The starting design was a 113-residue nanobody directed at centromere protein V from Pancrustacea, possibly a single domain of that protein.

Target: MSAMLKYSGSCHCGAIRYEVLAPRELRVVDCNCSVCTKKQNRHFVVPASNFKLVTGHTELTTYTFGTHQAKHMFCSKCGVQSFYIPRSNPDGMAIMPHCLNSPLPLKMVVEKFDGKNCEDQKSKNGFRDRSKH

Starting design: DVQLVESGGGLVQPGGSLRLSCAASESIAHYIIMAWYRQGPGEQRELVAVITIFGSTNYADSVKGRFTISRDNAKNMVYLLMSNLRPEDTAVYYCNRGGGKPWGQGTQVTVSS

Predicted starting complex, target first:
């Protein structure tokens, strides 16, 4: 098992800054649902307790659609989405690894996730278990 | 480590109401979510409700329309208002910041048939 690291991340303009506890090796999901396709969404999921918003609470804009279960959050100034609350794991955080600043992860492994058929894919991927810890 | 103390459980008849409280030992104002979970006899702990730092919520399908989660960041409190309770709501209820250890002791809710 990989050791846990504390990653620091931000949006582009720096208004949103956060910290994430996650393994040195990140299992990144490439999601194909309609909004994720438009965002080129690659993310990994952590328990919300492993996430800390350092600054920028008032600079976040939230977008929801459909069932309104996923809470997409992005910087109101620069538009960059660094994280969101996924539908499948509402007690977790989906983290965009390309917005992490330091340290760099030792390794990233990319997995495909069929967000169009998410119930079956969630069971196969163990997706929901990633937010429990 | 934040300490979380759940309270407000008890024995109620079907159709009754309870309000659960969760007191945190430190400020919860910066926690992106707070959540309630429950664990019934012989079952795994399951997510019941989530409230974000912005006030938006998610609910398990089995409780949607009957339960309401809220948070009071100034008092470091999280609440679960449960109405129209059913026997299948019988469980130990826990609050948490989303996968954070340690879990509290929980508060027992028993809905008698």
């Amino acid at each position: 098992m990989s050791a846990m690291l504390k990653y620091s991340g931000s949006c582009h303009c720096g208004a949103i800054r956060y910290e994430v506890l996650a393994p040195r090796e990140l299992r990144v999901v490439d999601c194909n649902c309609s909004v994720c396709t438009k965002k080129q969404n690659r993310h990994f999921v952590v328990p919300a307790s492993n996430f800390k918003l350092v600054t920028g609470h008032t600079e976040l804009t939230t977008y929801t659609f459909g069932t309104h279960q996923a809470k997409h959050m992005f910087c109101s100034k620069c538009g960059v989405q660094s994280f969101y609350i996924p539908r499948s794991n509402p007690d977790g955080m989906a983290i965009m690894p390309h917005c992490l600043n330091s340290p760099l992860p030792l390794k990233m492994v990319v997995e495909k996730f069929d967000g169009k058929n998410c119930e079956d894919q969630k069971s196969k991927n163990g997706f929901r278990d990633r937010s429990k810890h | 480590d934040v300490q979380l103390v759940e309270s407000g459980g008890g024995l109620v008849q079907p159709g009754g109401s309870l309000r659960l409280s969760c007191a945190a030992s430190e400020s919860i104002a910066h926690y992106i979510i707070m959540a309630w979970y429950r664990q019934g006899p012989g079952e795994q702990r399951e997510l019941v409700a989530v409230i974000t730092i912005f006030g938006s919520t998610n609910y398990a399908d089995s409780v949607k329309g009957r339960f309401t989660i809220s948070r009071d960041n100034a008092k470091n409190m999280v609440y679960l208002l449960m109405s129209n309770l059913r026997p299948e709501d019988t469980a130990v209820y826990y609050c948490n910041r989303g996968g954070g250890k340690p879990w509290g002791q929980g508060t027992q809710v028993t809905v008698s048939s």

Nanobody residues are numbered sequentially, not by an antibody scheme. All structures and outcomes were computed, and none was confirmed by experiment.

In CDR1, I32 lay against target F51 and M93, and I33 against target A48 and D91. CDR2 reached target H57, L60, Q69, K71, M73 and I85. Framework L47 and CDR2 V50 met the target's P90–D91 loop, where framework Y37 hydrogen-bonded to D91. CDR3 residues R97 to G100 ran alongside target A48, S49 and F51.

## Mutant 1

Together, I32L, I33R, N58D and R97L were predicted to be strongly deleterious. No reliable binding pose emerged. The swaps altered CDR1's hydrophobic contacts, put a charge where N58 had bonded to target Q69 and K71, and removed the arginine that bonded to the target F51 backbone. None could be blamed individually.

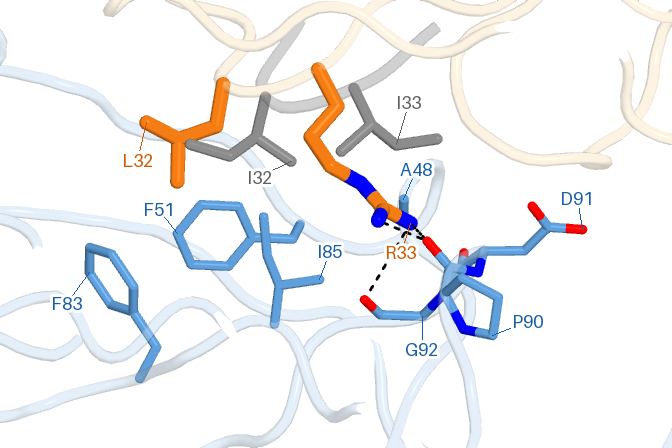
Swaps I33R and I32L near target A48, F51 and D91, with old side chains gray, new ones orange and target residues blue. These views use one predicted model apiece and draw its polar contacts as dashes; the text follows the consensus of the predictions, so the two can differ.

## Mutant 2

G98S sharply reduced predicted binding. In CDR3, G98 had formed backbone-to-backbone hydrogen bonds with target A48 and S49, whereas the mutant could not be placed with confidence. So close an approach may depend on glycine's small size or backbone flexibility.

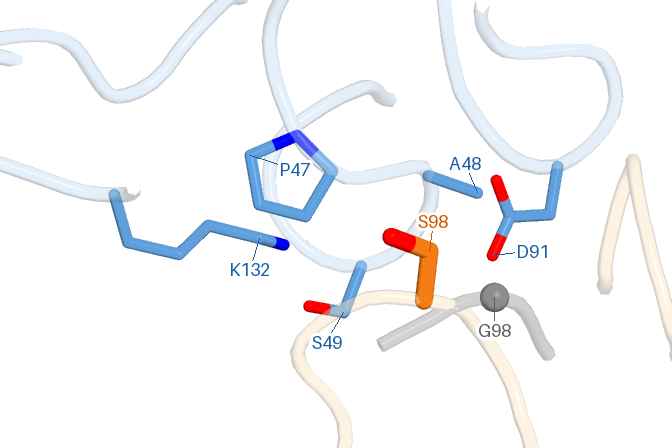
G98S beside target A48, S49 and D91.

## Mutant 3

The combination of I33V, F54M, R97H and G98A was predicted to be highly damaging. The model found no dependable complex. Losing the glycine next to target A48 and S49 might have sufficed, given mutant 2, but the other swaps also changed interface residues in every CDR.

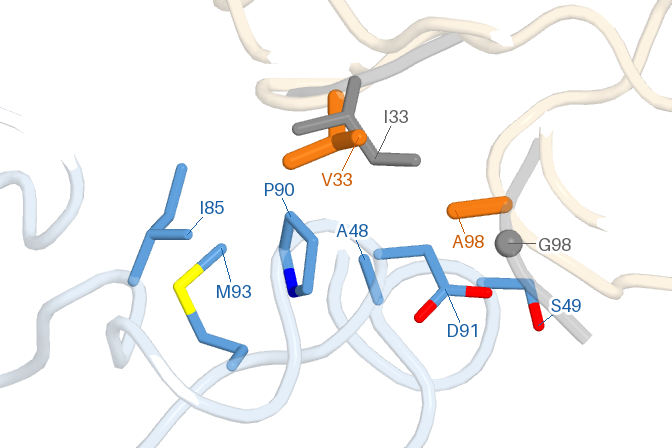
G98A and I33V with target A48, S49, I85 and D91.

## Mutant 4

F54Y left predicted binding essentially unchanged. This CDR2 phenylalanine had rested against target H57, L60 and M73. Tyrosine kept L60 and hydrogen-bonded to the H57 backbone but gave up the other packing, apparently an even trade. The baseline, the best design so far, kept F54.

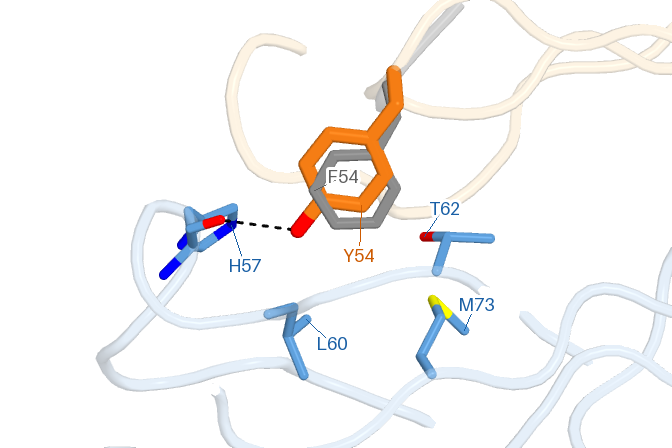
F54Y among target H57, L60, T62 and M73.

## Mutant 5

With G98Y, predicted binding fell steeply. The backbone bonds to target A48 and S49 gave way to an uncertain pose. Since even serine had failed here, the ring probably also disrupted the close approach of the backbones.

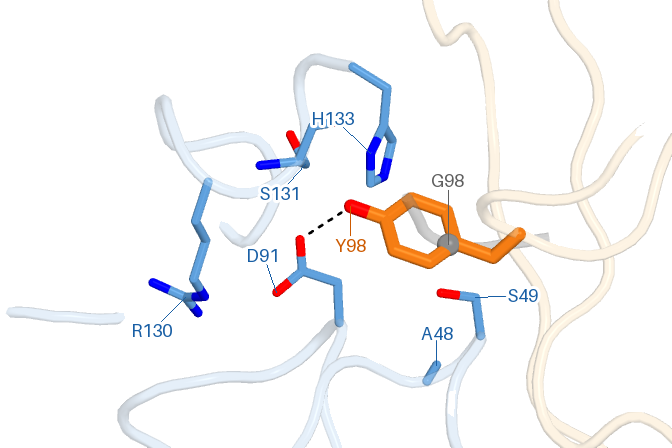
G98Y near target A48, S49 and D91.

## Mutant 6

I53T, in CDR2, was predicted to be neutral. Threonine still touched target H57, as isoleucine had, and added a hydrogen bond to it. Meanwhile binder T52 lost contact with target I85, and binder N58 stopped packing against target Q69, perhaps offsetting the gain. The swap was not retained.

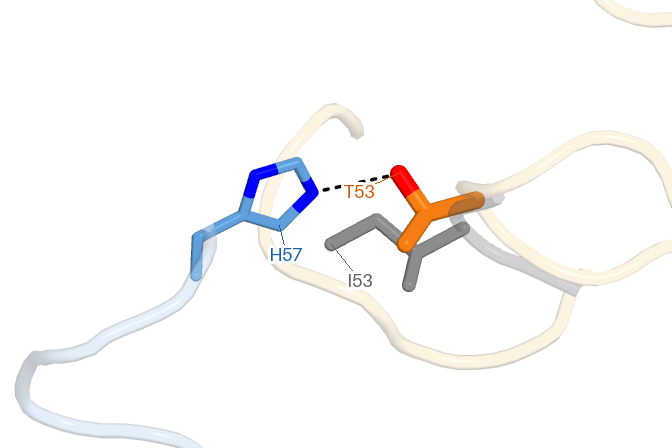
I53T next to target H57.

## Mutant 7

Predicted binding was reduced by N58L. Leucine preserved this CDR2 position's packing against target Q69 and P90, but could not reproduce the amide's hydrogen bonds to the Q69 backbone and K71. Binder S56 also lost target K71. New contacts from binder A60 and D61 to target N125 did not compensate, suggesting that position 58 needed a polar side chain.

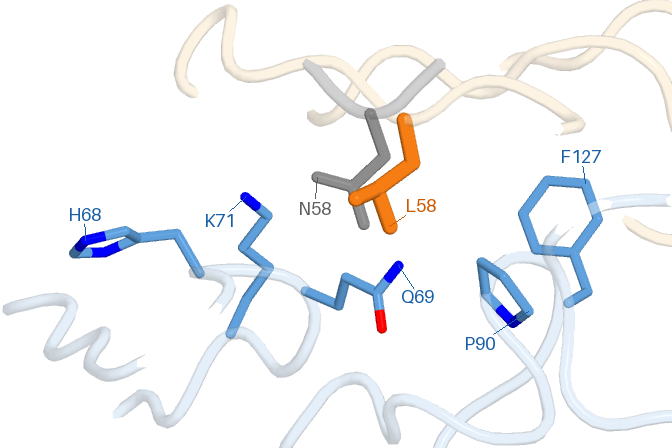
N58L with target Q69, K71 and P90.

## Mutant 8

Combining I32V, V50A, N58S and G98D was predicted to be severely deleterious. No trustworthy pose remained. The first three swaps shortened side chains that had met target F51, M93, P90, D91 and K71, and the last replaced the sensitive glycine. Their effects could not be separated.

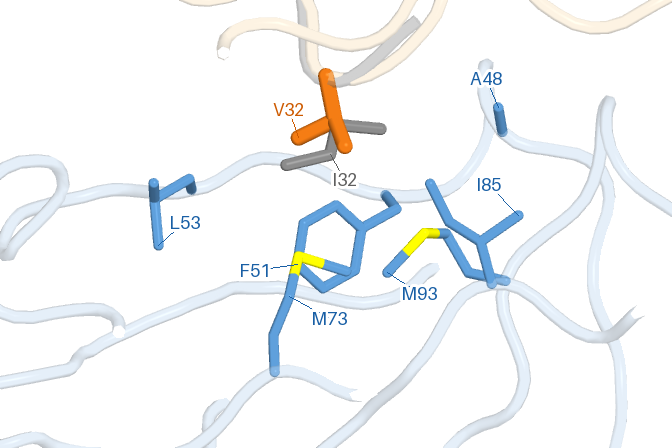
I32V, with the mutant laid onto the earlier design's pose, near target F51, M73 and M93.

## Mutant 9

I32L, F54W, G98S and G100A together greatly reduced predicted binding. The arrangement of the complex was again uncertain. G98S alone had already done this, so little was learned about reshaping binder positions 32 and 54, or about G100, whose backbone had bonded to target S49.

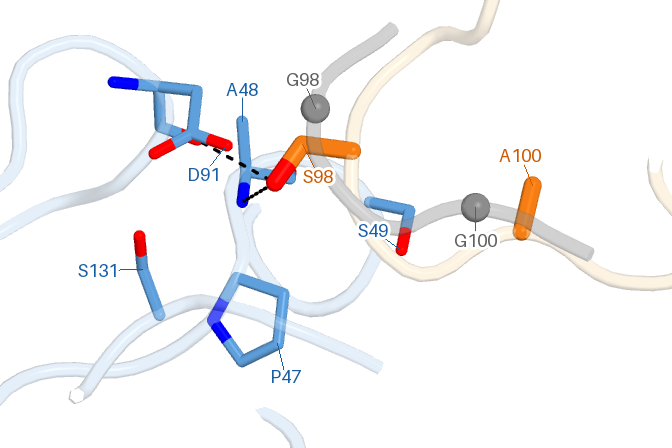
G98S and G100A near target P47, A48 and S49.

## Mutant 10

F54G was predicted to be beneficial. Removing the ring abolished this position's contacts with target H57, L60 and M73. Binder I32 now reached M73, while binder V50 lost target D91. The ring was evidently dispensable, and its removal may have let the loops settle better, although the contacts did not fully explain the gain. This mutant became the baseline.

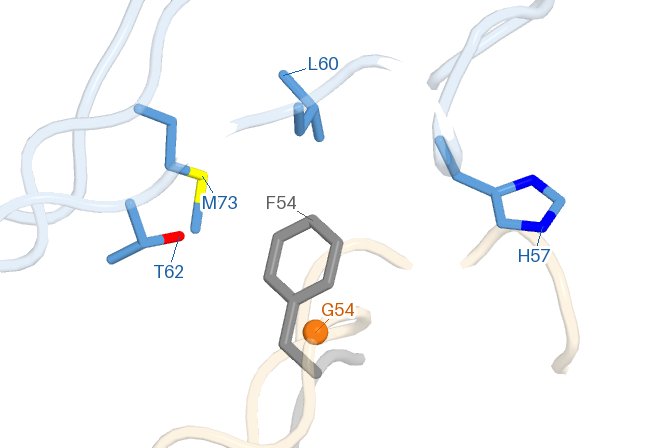
F54G with target H57, L60 and M73.

## Mutant 11

A29T improved predicted binding over the F54G baseline. In CDR1, alanine had made no lasting contact, whereas threonine reached target H57. Neighboring binder H30 also came to lie against target K52 and hydrogen-bonded to the L53 backbone. This engagement of a target strand seemingly outweighed lost contacts between binder T52, N58 and R97 and target I85, Q69 and F51, respectively. A29T was carried forward.

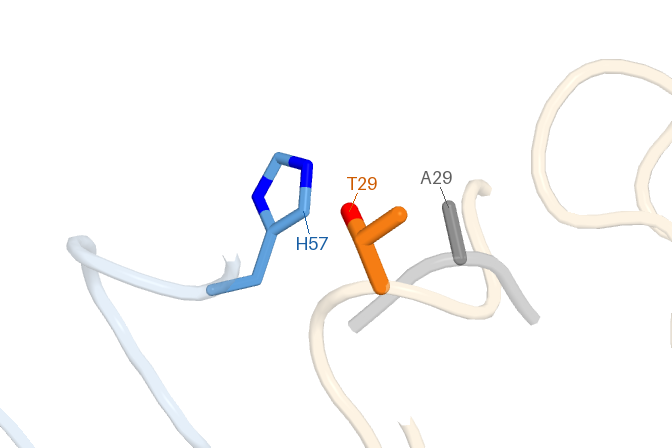
A29T beside target H57.

## Mutant 12

The set T29W, H30Q, G54D and S56Q was predicted to be advantageous. W29 kept the contact with target H57, and Q30 kept the backbone pairing with target L53 while losing histidine's other interactions with K52 and L53. In CDR2, D54 hydrogen-bonded to target T62, where glycine had offered nothing, and the longer Q56 touched T62 as well as K71.

Elsewhere, binder T52 and I53 lost target K71 and H57, respectively, and binder R97 came near the like-charged target K52. The new T62 contacts may have helped, but no swap was tested alone. All four entered the baseline.

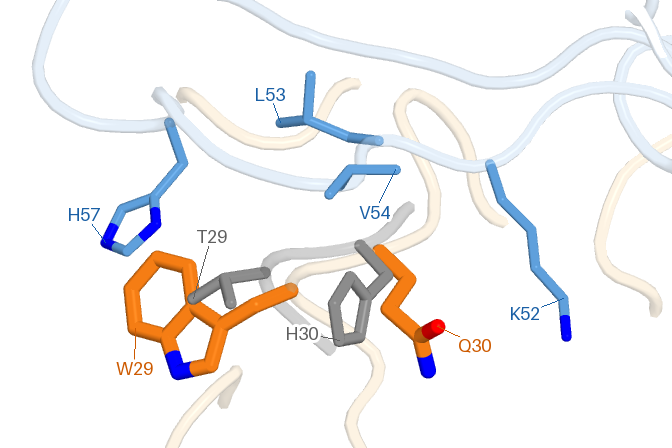
H30Q and T29W near target K52, L53 and H57.

## Mutant 13

T57S was predicted to be tolerated, with no clear gain. The backbone of this CDR2 threonine had hydrogen-bonded to target K71. Serine only grazed K71, but binder T52 regained contact with it, possibly balancing the loss. The baseline kept T57.

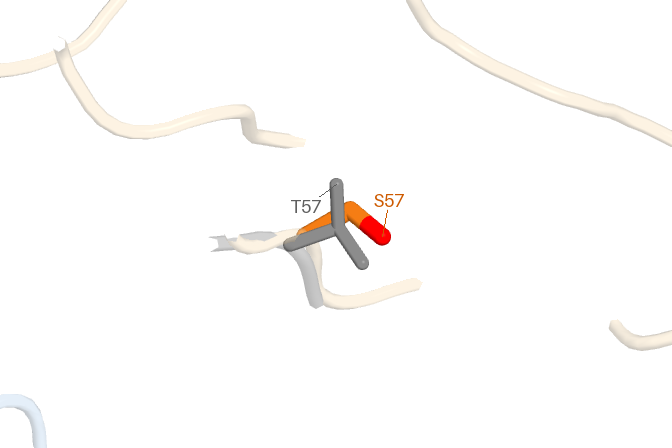
T57S, with no target residue close enough to be drawn.

## Mutant 14

For I33F, predicted binding was greatly reduced. In the baseline, I33 sat against target A48, I85 and D91. Phenylalanine exchanged I85 for P90, while binder L47 lost target D91 and binder V50 lost P90. Binder I53 regained target H57, but the larger ring probably crowded its neighbors at the P90–D91 loop.

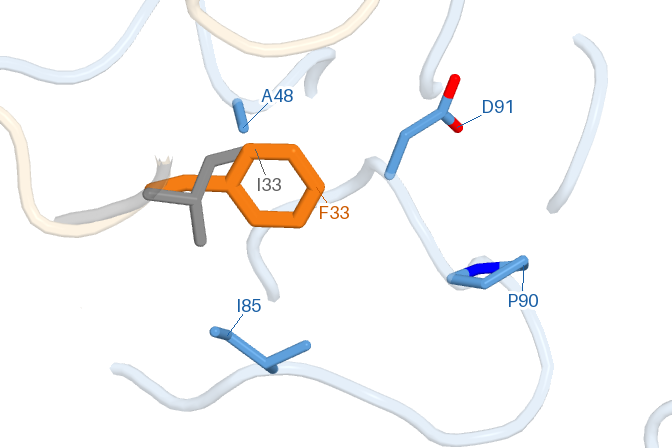
I33F among target A48, I85, P90 and D91.

## Mutant 15

G98R was predicted to be very damaging. Arginine touched target P47, formed a salt bridge with target D91 and stayed bonded to S49, but glycine's backbone bond to A48 disappeared. Binder Y37 lost its packing against D91, binder L47 lost target P90, and binder R97 lost its bond to the S49 backbone. New bonds from binder Q30 to target K52 and binder G99 to S49 did not make up for this. As with serine and tyrosine, a side chain here appeared to disturb the backbone fit.

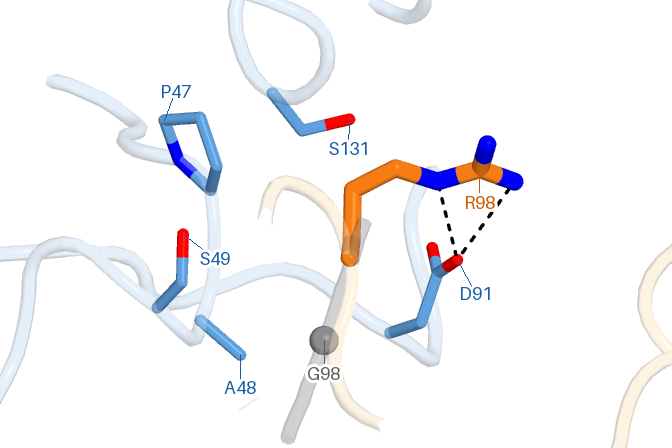
G98R near target P47, A48, S49 and D91.

## The best design and the target's preferences

Mutant 12 was the best design overall, differing from the start by A29W, H30Q, F54D and S56Q. Its predicted binding was greatly improved, and its interface was modelled with confidence.

Final design: DVQLVESGGGLVQPGGSLRLSCAASESIWQYIIMAWYRQGPGEQRELVAVITIDGQTNYADSVKGRFTISRDNAKNMVYLLMSNLRPEDTAVYYCNRGGGKPWGQGTQVTVSS

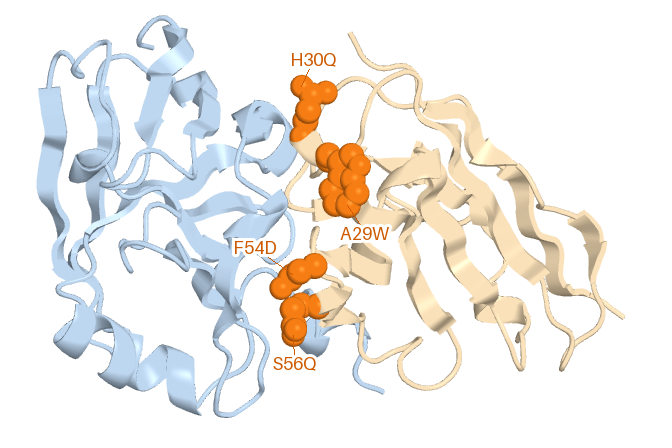
The final complex, with the target pale blue, the binder pale orange and side chains that differ from the start as orange spheres.

The predictions favored glycine at binder position 98, pairing with the backbone of target A48 and S49, and a compact aliphatic residue at 33, against target A48, I85 and D91. They favored a hydrogen-bonding side chain such as asparagine at 58 for target Q69 and K71. Binder I32 covered the hydrophobic target patch of F51, M73, F83, I85 and M93, while binder Y37, L47 and V50 held the P90–D91 loop, although none of these four was varied alone.

Predicted gains came with a side chain at binder position 29 that reached target H57, backbone pairing between binder position 30 and target L53, and glycine at 54 or, within a combination, polar residues at 54 and 56 facing target T62. Conservative or polar swaps at binder positions 53 and 57 made little difference. The predictions argued against leucine at 58, an aromatic ring at 33 and every side chain tried at 98, even one that formed a salt bridge.